# Tuning a minibinder against a GNAT family acetyltransferase

The target is an acetyltransferase (GNAT) family protein from unclassified Lachnospiraceae.

Target sequence: MFKAVTTLSKRYKNDIRKLVQASDSEFVPPLSARGSTTQKNLEESAATDAPTDYFNTLITQSFILCIKGFHVVGFLSYIPDHKLEAGDNVNMTCDYISTIIVDPRHRNHGITTAMYHKLFKHRPGKIYATRTWSLNHTHISLLNKLGFSLILTLKDDRGAGVDTVYYSKGH

Starting binder: MIKFTDKQDKKIERILEEGFKEVEKLAKKKGITDPKEIEKKQDAFKEELYNYVKSKEGFDKVFK

The two are predicted to dock like this:
Amino acid sequence: MFKAVTTLSKRYKNDIRKLVQASDSEFVPPLSARGSTTQKNLEESAATDAPTDYFNTLITQSFILCIKGFHVVGFLSYIPDHKLEAGDNVNMTCDYISTIIVDPRHRNHGITTAMYHKLFKHRPGKIYATRTWSLNHTHISLLNKLGFSLILTLKDDRGAGVDTVYYSKGH
Amino acid sequence: MIKFTDKQDKKIERILEEGFKEVEKLAKKKGITDPKEIEKKQDAFKEELYNYVKSKEGFDKVFK
Repeated sequence: MFKAVTTLSKRYKNDIRKLVQASDSEFVPPLSARGSTTQKNLEESAATDAPTDYFNTLITQSFILCIKGFHVVGFLSYIPDHKLEAGDNVNMTCDYISTIIVDPRHRNHGITTAMYHKLFKHRPGKIYATRTWSLNHTHISLLNKLGFSLILTLKDDRGAGVDTVYYSKGH
Repeated sequence: MIKFTDKQDKKIERILEEGFKEVEKLAKKKGITDPKEIEKKQDAFKEELYNYVKSKEGFDKVFK
């Protein structure tokens, strides 16, 4: 079941915390090295033992949830009508997709694609934007298939040889 | 792990939403306002519902 929630109820919070903790090290840099979902200076972050600051920022946002039985098994978090400012030239109002996590046991079943489509249906006519690291080939391939286009590359923004790439869809 | 249909997932979601509200309401009536204690009671309700749904009787009664 896919569910759009504008304000995250406490019922889902523990499942989301577990997903964030379990996926922490799959991100570049790890989520535990970040103070927020929108932190700009990613190469200067110091890792901690847990993604607590990231999670505390994340749970204030809006969500698309994938629910199987009694658990959230995947989520897409977004900031509606966010004022995105990046590099010298990106300045836009968009639905900013900050975090996507799917439980490893439920991957490769189209859950991420379905959450994107749920967002587009729930928030029609919006510009959508997201970012990732340049070596995240699987997610970049999906963004291209969903009709996102590259709008900004910040070279070495996540360490030497690892760029931040911004993608947008809409208009 | 028990697999549910999409229709069953929706019914579970509605029951949990309503139940969490009722658990909070009853706890506050008893003078319990600590969010951590309320969450403990809500988690206990969720676990009790899950165990009930695992039984043949509970499954049939919830998903009739």

Every structure here is a computed model, and every binding outcome a prediction rather than a measurement.

## Y50K

Q: The starting binder has no reliable placement, so its Tyr50 has no clear partner. Is Y50K worth pursuing?

A: Yes, it is predicted to bind far better, and it is carried forward. The binder settles with Lys50 against target Phe70. Lysine's hydrocarbon stem can lie along a ring, but that alone does not explain the gain.

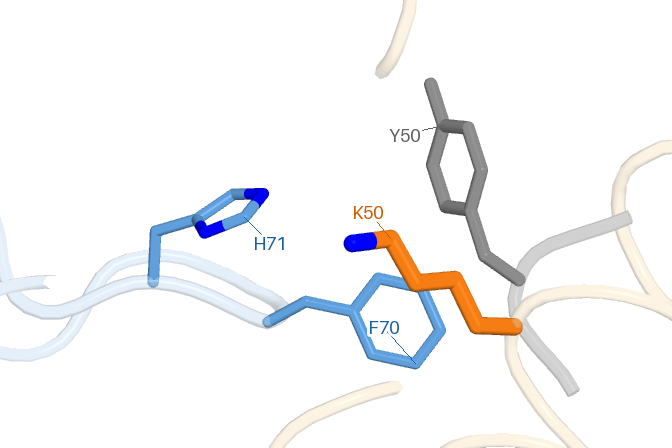
Y50K, with the old side chain gray, the new one orange, and target Phe70 and His71 blue. These views use one predicted model apiece and draw its polar contacts as dashes; the text counts only contacts that most of the models share.

## F4Q+E39L

Q: Binder Phe4 touches target Phe70, while Glu39 hydrogen-bonds to target Ser9 and the Lys10 backbone. Does F4Q+E39L help, hurt or do neither?

A: It hurts predicted binding greatly, leaving no reliable pose. Leucine's side chain cannot hydrogen-bond and glutamine lacks a ring; either loss could be responsible.

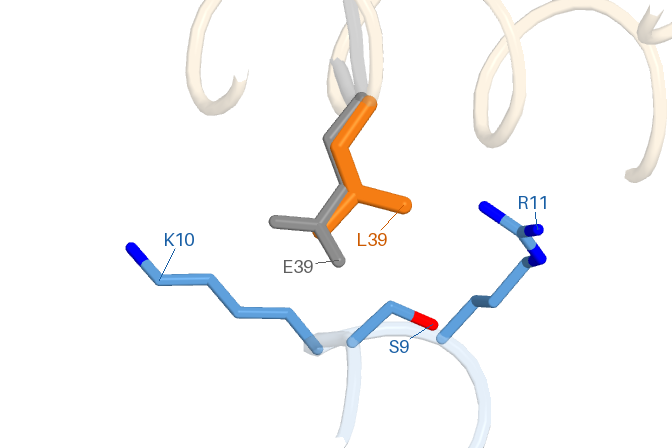
E39L overlaid on the earlier pose, with target Ser9, Lys10 and Arg11.

## K46R+L49F

Q: Binder Lys46 and Leu49 touch target Phe70, and Lys46 also hydrogen-bonds to its backbone. Will K46R+L49F let the binder engage more strongly?

A: Yes, far more strongly in the model, and both changes are kept. The pose shifts: Arg46 meets target Tyr12 and, despite their like charges, Arg11, while Phe49 rests on target Phe70.

Binder Asp6 gains a salt bridge to target Lys68, and Glu13 and Leu16 reach target Met1, though Glu17 loses its bridge to target Lys3. Ring-on-ring packing and arginine's broad, flat tip may favor this arrangement, but their effects cannot be separated.

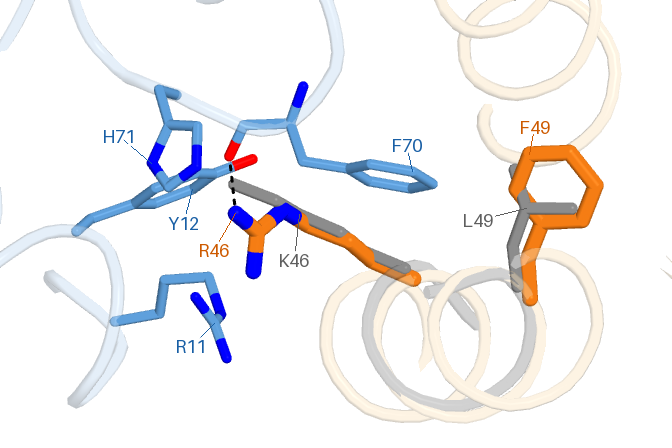
K46R+L49F with target Arg11, Tyr12, Phe70 and His71.

## E17D+K50Y

Q: Binder Glu17 touches target Met1, and Lys50 lies against target Arg11 and Phe70. What would happen if E17D+K50Y were introduced?

A: Predicted binding would weaken sharply. The binder sits differently, with Asp17 salt-bridged to target Arg11 and Tyr50 on target Gly69 and Phe70. The new charge pair may encourage a poorer arrangement.

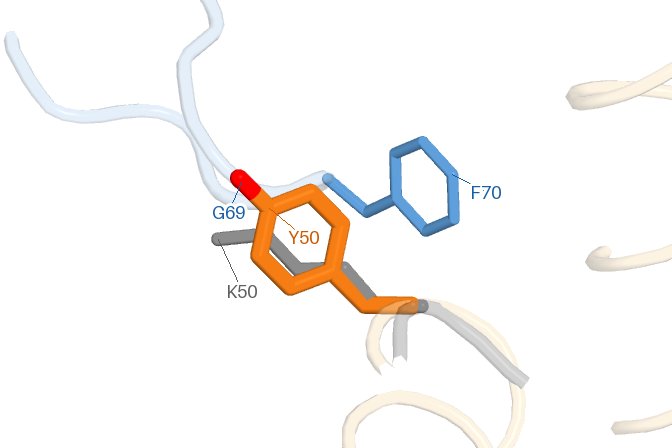
K50Y with target Gly69 and Phe70.

## M1E+E13D

Q: Binder Met1 has no lasting contact. Binder Glu13 hydrogen-bonds to the backbones of target Met1 and Gly69 and leans on target Met1 and Lys68. Does M1E+E13D leave binding intact?

A: No, it impairs predicted binding. Glu1 only grazes target His71. Asp13 keeps target Lys68 and Gly69 but loses Met1, probably because aspartate is one carbon shorter. Binder Asp43 also leaves target Ser9.

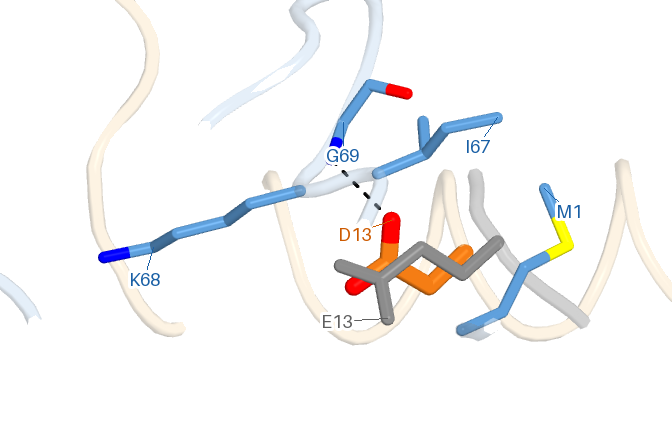
E13D with target Met1, Ile67, Lys68 and Gly69.

## E13Y+F49L

Q: Binder Glu13 links target Met1 and Gly69, and Phe49 touches target Phe70. Should E13Y+F49L bind worse than the best design so far?

A: Yes, it is predicted to be far worse. In a shifted pose, Tyr13 touches target Met1, Lys3, Tyr12 and Ile67 but makes neither backbone hydrogen bond. Leu49 still meets target Phe70, while Asp6 loses its bridge to target Lys68. The new packing apparently cannot replace the polar links.

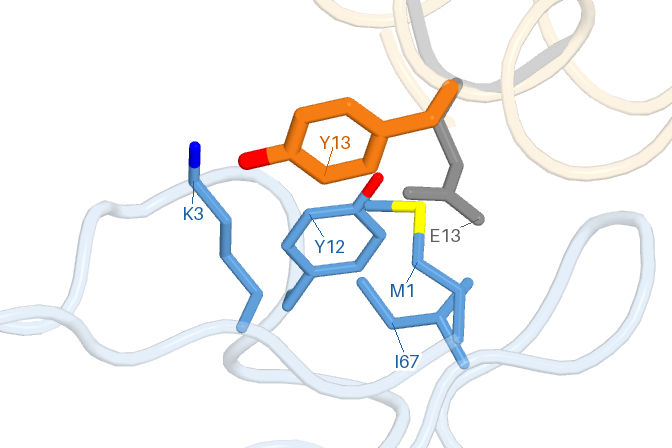
E13Y with target Met1, Lys3, Tyr12 and Ile67.

## D9N+E13D

Q: Binder Asp9 rests on target Lys68 and Gly69, which Glu13 contacts along with target Met1. Is D9N+E13D worth pursuing?

A: No, modelled binding is much worse. Asn9 retains only target Gly69, Asp13 loses target Met1, and Asp43 parts from target Ser9. The shortened residue 13 is again a suspect.

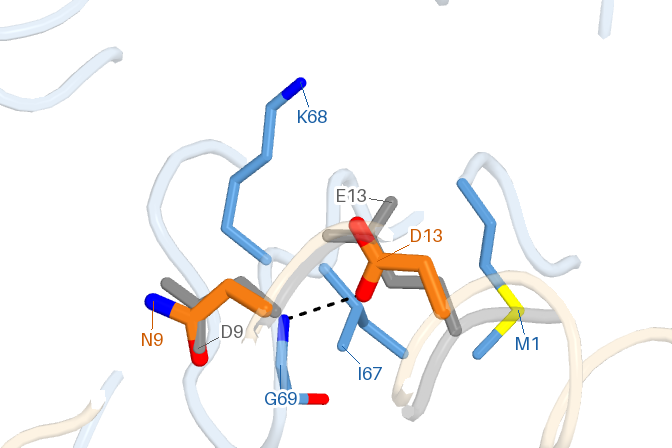
D9N+E13D with target Met1, Lys68 and Gly69.

## E13D

Q: Binder Glu13 spans the backbones of target Met1 and Gly69. Is E13D alone helpful, harmful or neutral?

A: Very harmful, by prediction. Asp13 holds target Gly69 but not Met1; Leu16 also loses target Met1, and Asp43 loses target Ser9. Since this lone change preserves charge, glutamate's extra reach is probably what matters.

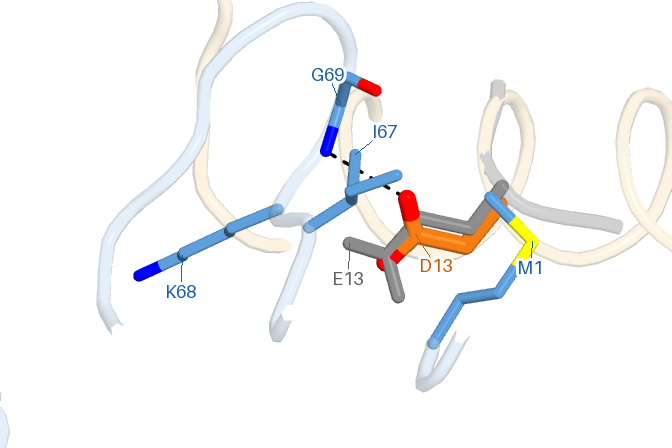
E13D beside target Met1, Ile67, Lys68 and Gly69.

## E17L+F20W

Q: Binder Glu17 touches target Met1, and Phe20 covers target Met1 and Lys3. Will E17L+F20W strengthen the binder's hold?

A: No, the computed hold is far weaker. Leu17 finds no steady partner, Trp20 meets target Arg11 instead, and Glu13 loses its hydrogen bond to target Met1. The larger ring, the lost acid, or both may disturb the fit at the target's N-terminus.

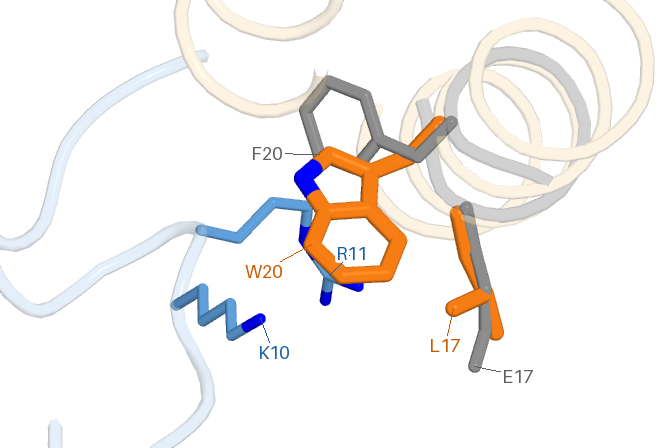
E17L+F20W with target Lys10 and Arg11.

## F4Y+E13K

Q: Binder Phe4 touches target Phe70, and Glu13 sits among target Met1, Lys68 and Gly69. Suppose F4Y+E13K were introduced: what would follow?

A: Binding is expected to weaken greatly, and no dependable pose emerges. Lys13 would put positive charge beside target Lys68, a plausible cause, although the added hydroxyl of Tyr4 could contribute.

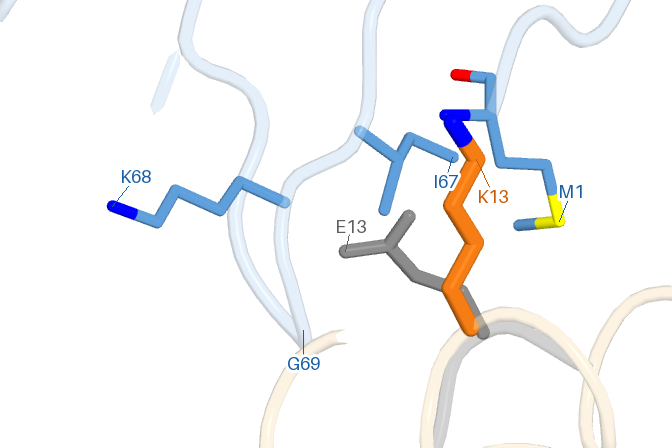
E13K overlaid on the earlier pose, with target Met1, Lys68 and Gly69.

## I12M+E39S

Q: Binder Ile12 lies on target Gly69 and Phe70. Binder Glu39 now touches target Val5 and hydrogen-bonds to target Thr6 and Thr7. Does I12M+E39S preserve binding?

A: No, predicted binding suffers severely, and the placement becomes uncertain. Serine is probably too short for glutamate's hydrogen bonds, and flexible methionine may fit less snugly than branched isoleucine.

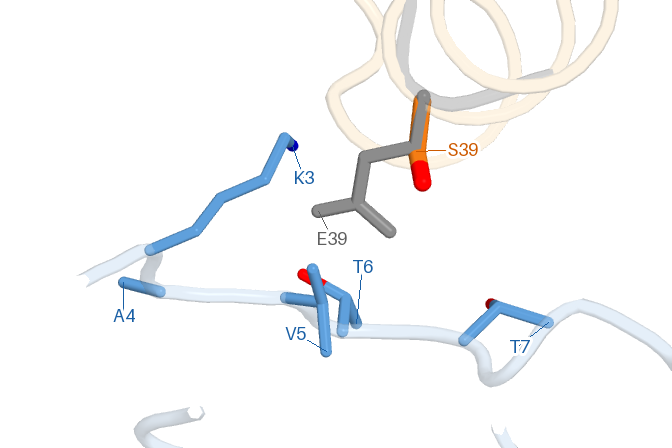
E39S overlaid on the earlier pose, with target Val5, Thr6 and Thr7.

## D9L+I12Y

Q: Binder Asp9 and Ile12 together cover target Lys68, Gly69 and Phe70. Should D9L+I12Y bind worse than the best design so far?

A: Yes, far worse in the model, with no settled pose. Tyrosine may crowd this turn of the target, while leucine removes a polar group near target Lys68.

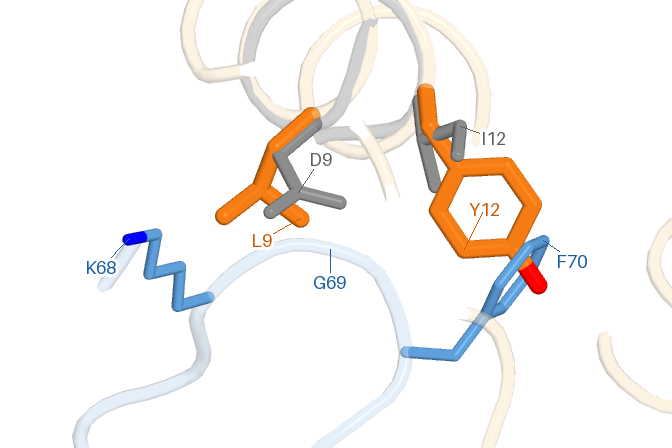
D9L+I12Y overlaid on the earlier pose, with target Lys68, Gly69 and Phe70.

## D9N+K50Y

Q: Binder Asp9 touches target Lys68 and Gly69, and Lys50 touches target Arg11 and Phe70. Is D9N+K50Y worth pursuing?

A: Yes, it is predicted to bind better, and both changes are kept. Asn9 touches target Gly69. Tyr50 keeps both of lysine's partners without placing a positive charge beside target Arg11, which may relieve repulsion.

Neither change is isolated here. Each appeared earlier in a losing pair, and Tyr50 was in the starting binder, so their value seems to depend on the surrounding sequence.

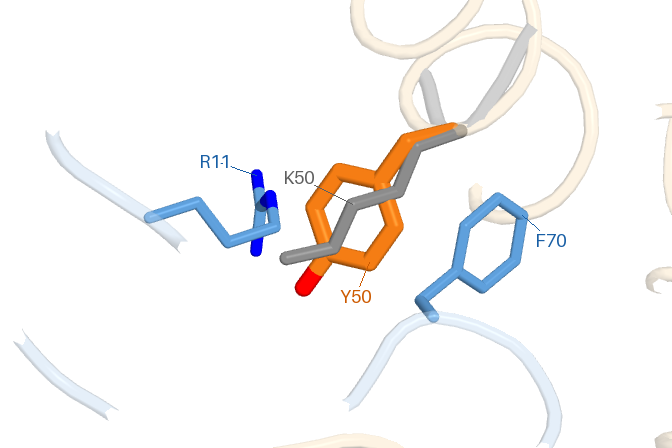
K50Y with target Arg11 and Phe70.

## I12L+F20L

Q: Binder Ile12 meets target Gly69 and Phe70, and Phe20 meets target Met1 and Lys3. Does I12L+F20L help, hurt or do neither?

A: It hurts badly in the prediction, and the binder cannot be placed with confidence. Both positions remain hydrophobic, suggesting that shape or size matters at one or both.

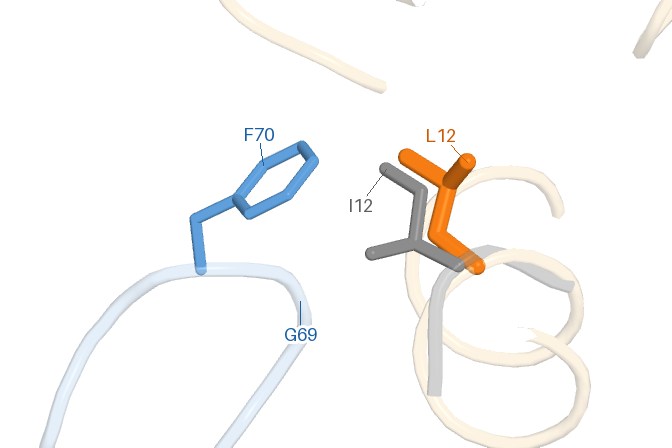
I12L overlaid on the earlier pose, with target Gly69 and Phe70.

## M1E+E17D

Q: Binder Met1 has no regular partner, and Glu17 now only brushes target Met1. Will M1E+E17D let the binder engage more strongly?

A: No, predicted engagement is far weaker. Glu1 makes no lasting contact, while Asp17 again pairs with target Arg11 in a different pose. The repeat suggests that Asp17 favors a competing arrangement.

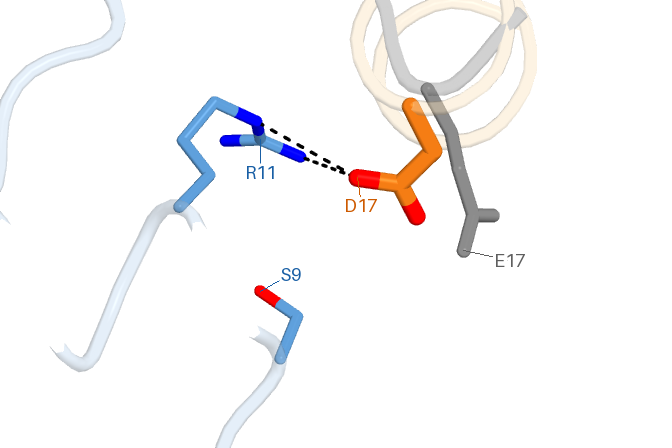
E17D with target Ser9 and Arg11.

## E13D+D43N

Q: Binder Glu13 links target Met1 and Gly69, and Asp43 rests on target Ser9. What would E13D+D43N do to binding?

A: It would weaken it greatly, according to the model, which finds no trustworthy pose. E13D was already damaging alone, so the share owed to Asn43 is unknown.

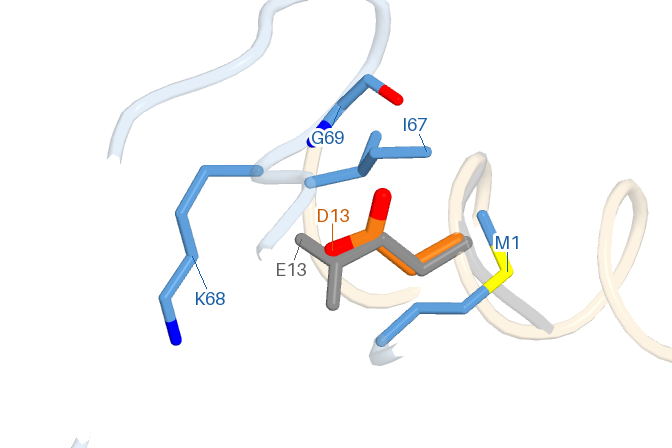
E13D overlaid on the earlier pose, with target Met1, Lys68 and Gly69.

## M1E+D43N

Q: Binder Met1 lacks a steady contact, while Asp43 touches target Ser9. Does M1E+D43N leave binding intact?

A: No, predicted binding falls steeply, and the pose is unresolved. The charge of Asp43 may suit a target surface rich in lysine and arginine, but an effect of Glu1 cannot be excluded.

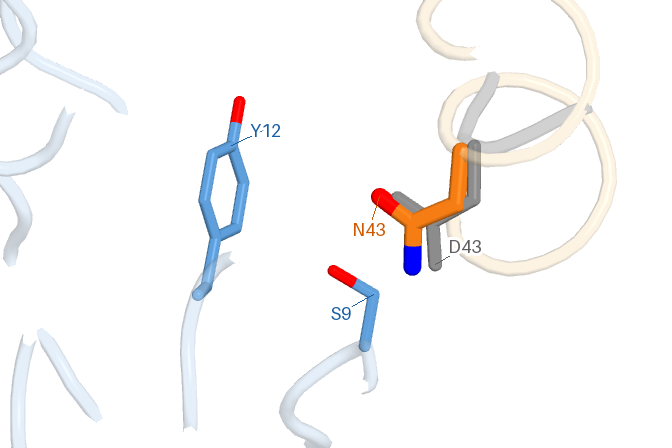
D43N overlaid on the earlier pose, with target Ser9 and Tyr12.

## E13D+E47D

Q: Binder Glu13 hydrogen-bonds to target Met1 and Gly69, and Glu47 forms a salt bridge with target Arg11. Should E13D+E47D bind worse than the best design so far?

A: Yes, it is computed to be far worse. The binder repositions, with Asp13 bridging to target Lys3 and Arg11 and Asp47 hydrogen-bonding to target His71. The shorter acids find new partners, apparently at the expense of the overall fit.

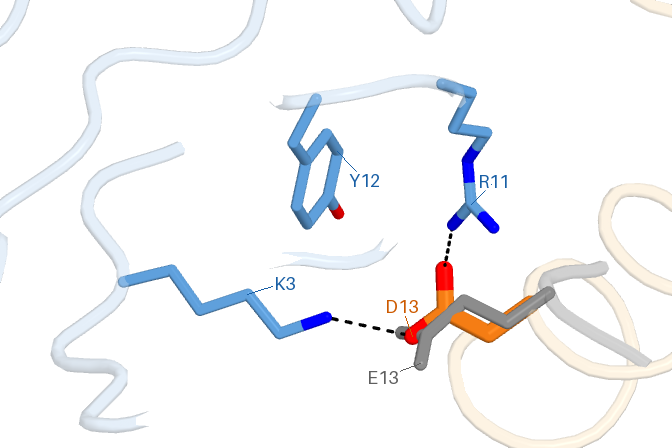
E13D with target Lys3, Arg11 and Tyr12.

## E13D+Y50F

Q: Binder Glu13 reaches target Met1, Lys68 and Gly69, and Tyr50 lies on target Arg11 and Phe70. Is E13D+Y50F worth pursuing?

A: No, predicted binding is much worse. Phe50 keeps tyrosine's partners, whereas Asp13 again loses target Met1, making E13D the likelier cause.

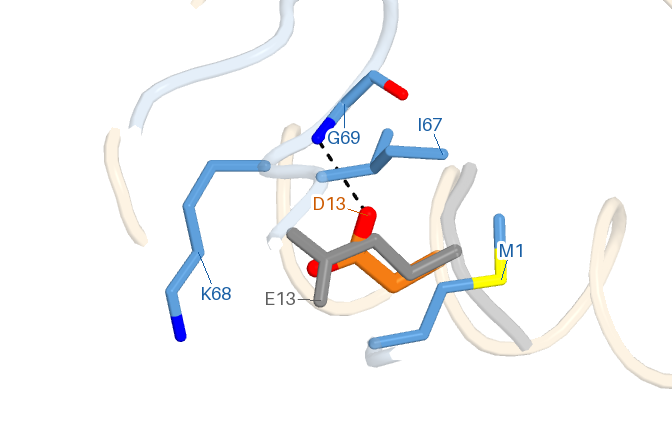
E13D near target Met1, Ile67, Lys68 and Gly69.

## What this target wants

The best design overall comes from the D9N+K50Y variant and is predicted to bind far better than the start. Its net changes are D9N+K46R+L49F, since position 50 has returned to tyrosine.

Final binder: MIKFTDKQNKKIERILEEGFKEVEKLAKKKGITDPKEIEKKQDAFREEFYNYVKSKEGFDKVFK

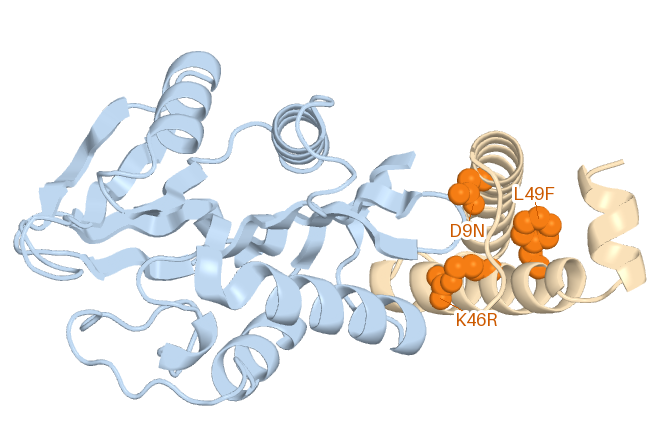
The final complex, with the target pale blue, the binder pale orange, and the side chains changed by D9N+K46R+L49F as orange spheres.

The predictions favor a hydrophobic, partly aromatic cradle around target Phe70, built from binder Phe4, Ile12, Leu16, Phe49, Tyr50 and Val53. Nearby, small polar Asn9 meets target Gly69, and the ring of Phe20 covers target Met1 and Lys3.

They also favor long polar side chains. The clearest case is binder Glu13, which links the backbones of target Met1 and Gly69. With support only from paired changes, Glu39 hydrogen-bonds to target Thr6 and Thr7, Arg46 does so to target Ser9 and Tyr12, and Glu47 pairs with target Arg11. The shorter Asp43, against target Ser9, also seems worth keeping.

Above all, the models argue against shortening or replacing binder Glu13. Less certainly, they disfavor aspartate at 17, reshaping Phe4, Ile12 or Phe20, and removing the acid at 39. A new salt bridge is no predicted gain when it comes at the cost of the pose that holds these contacts together.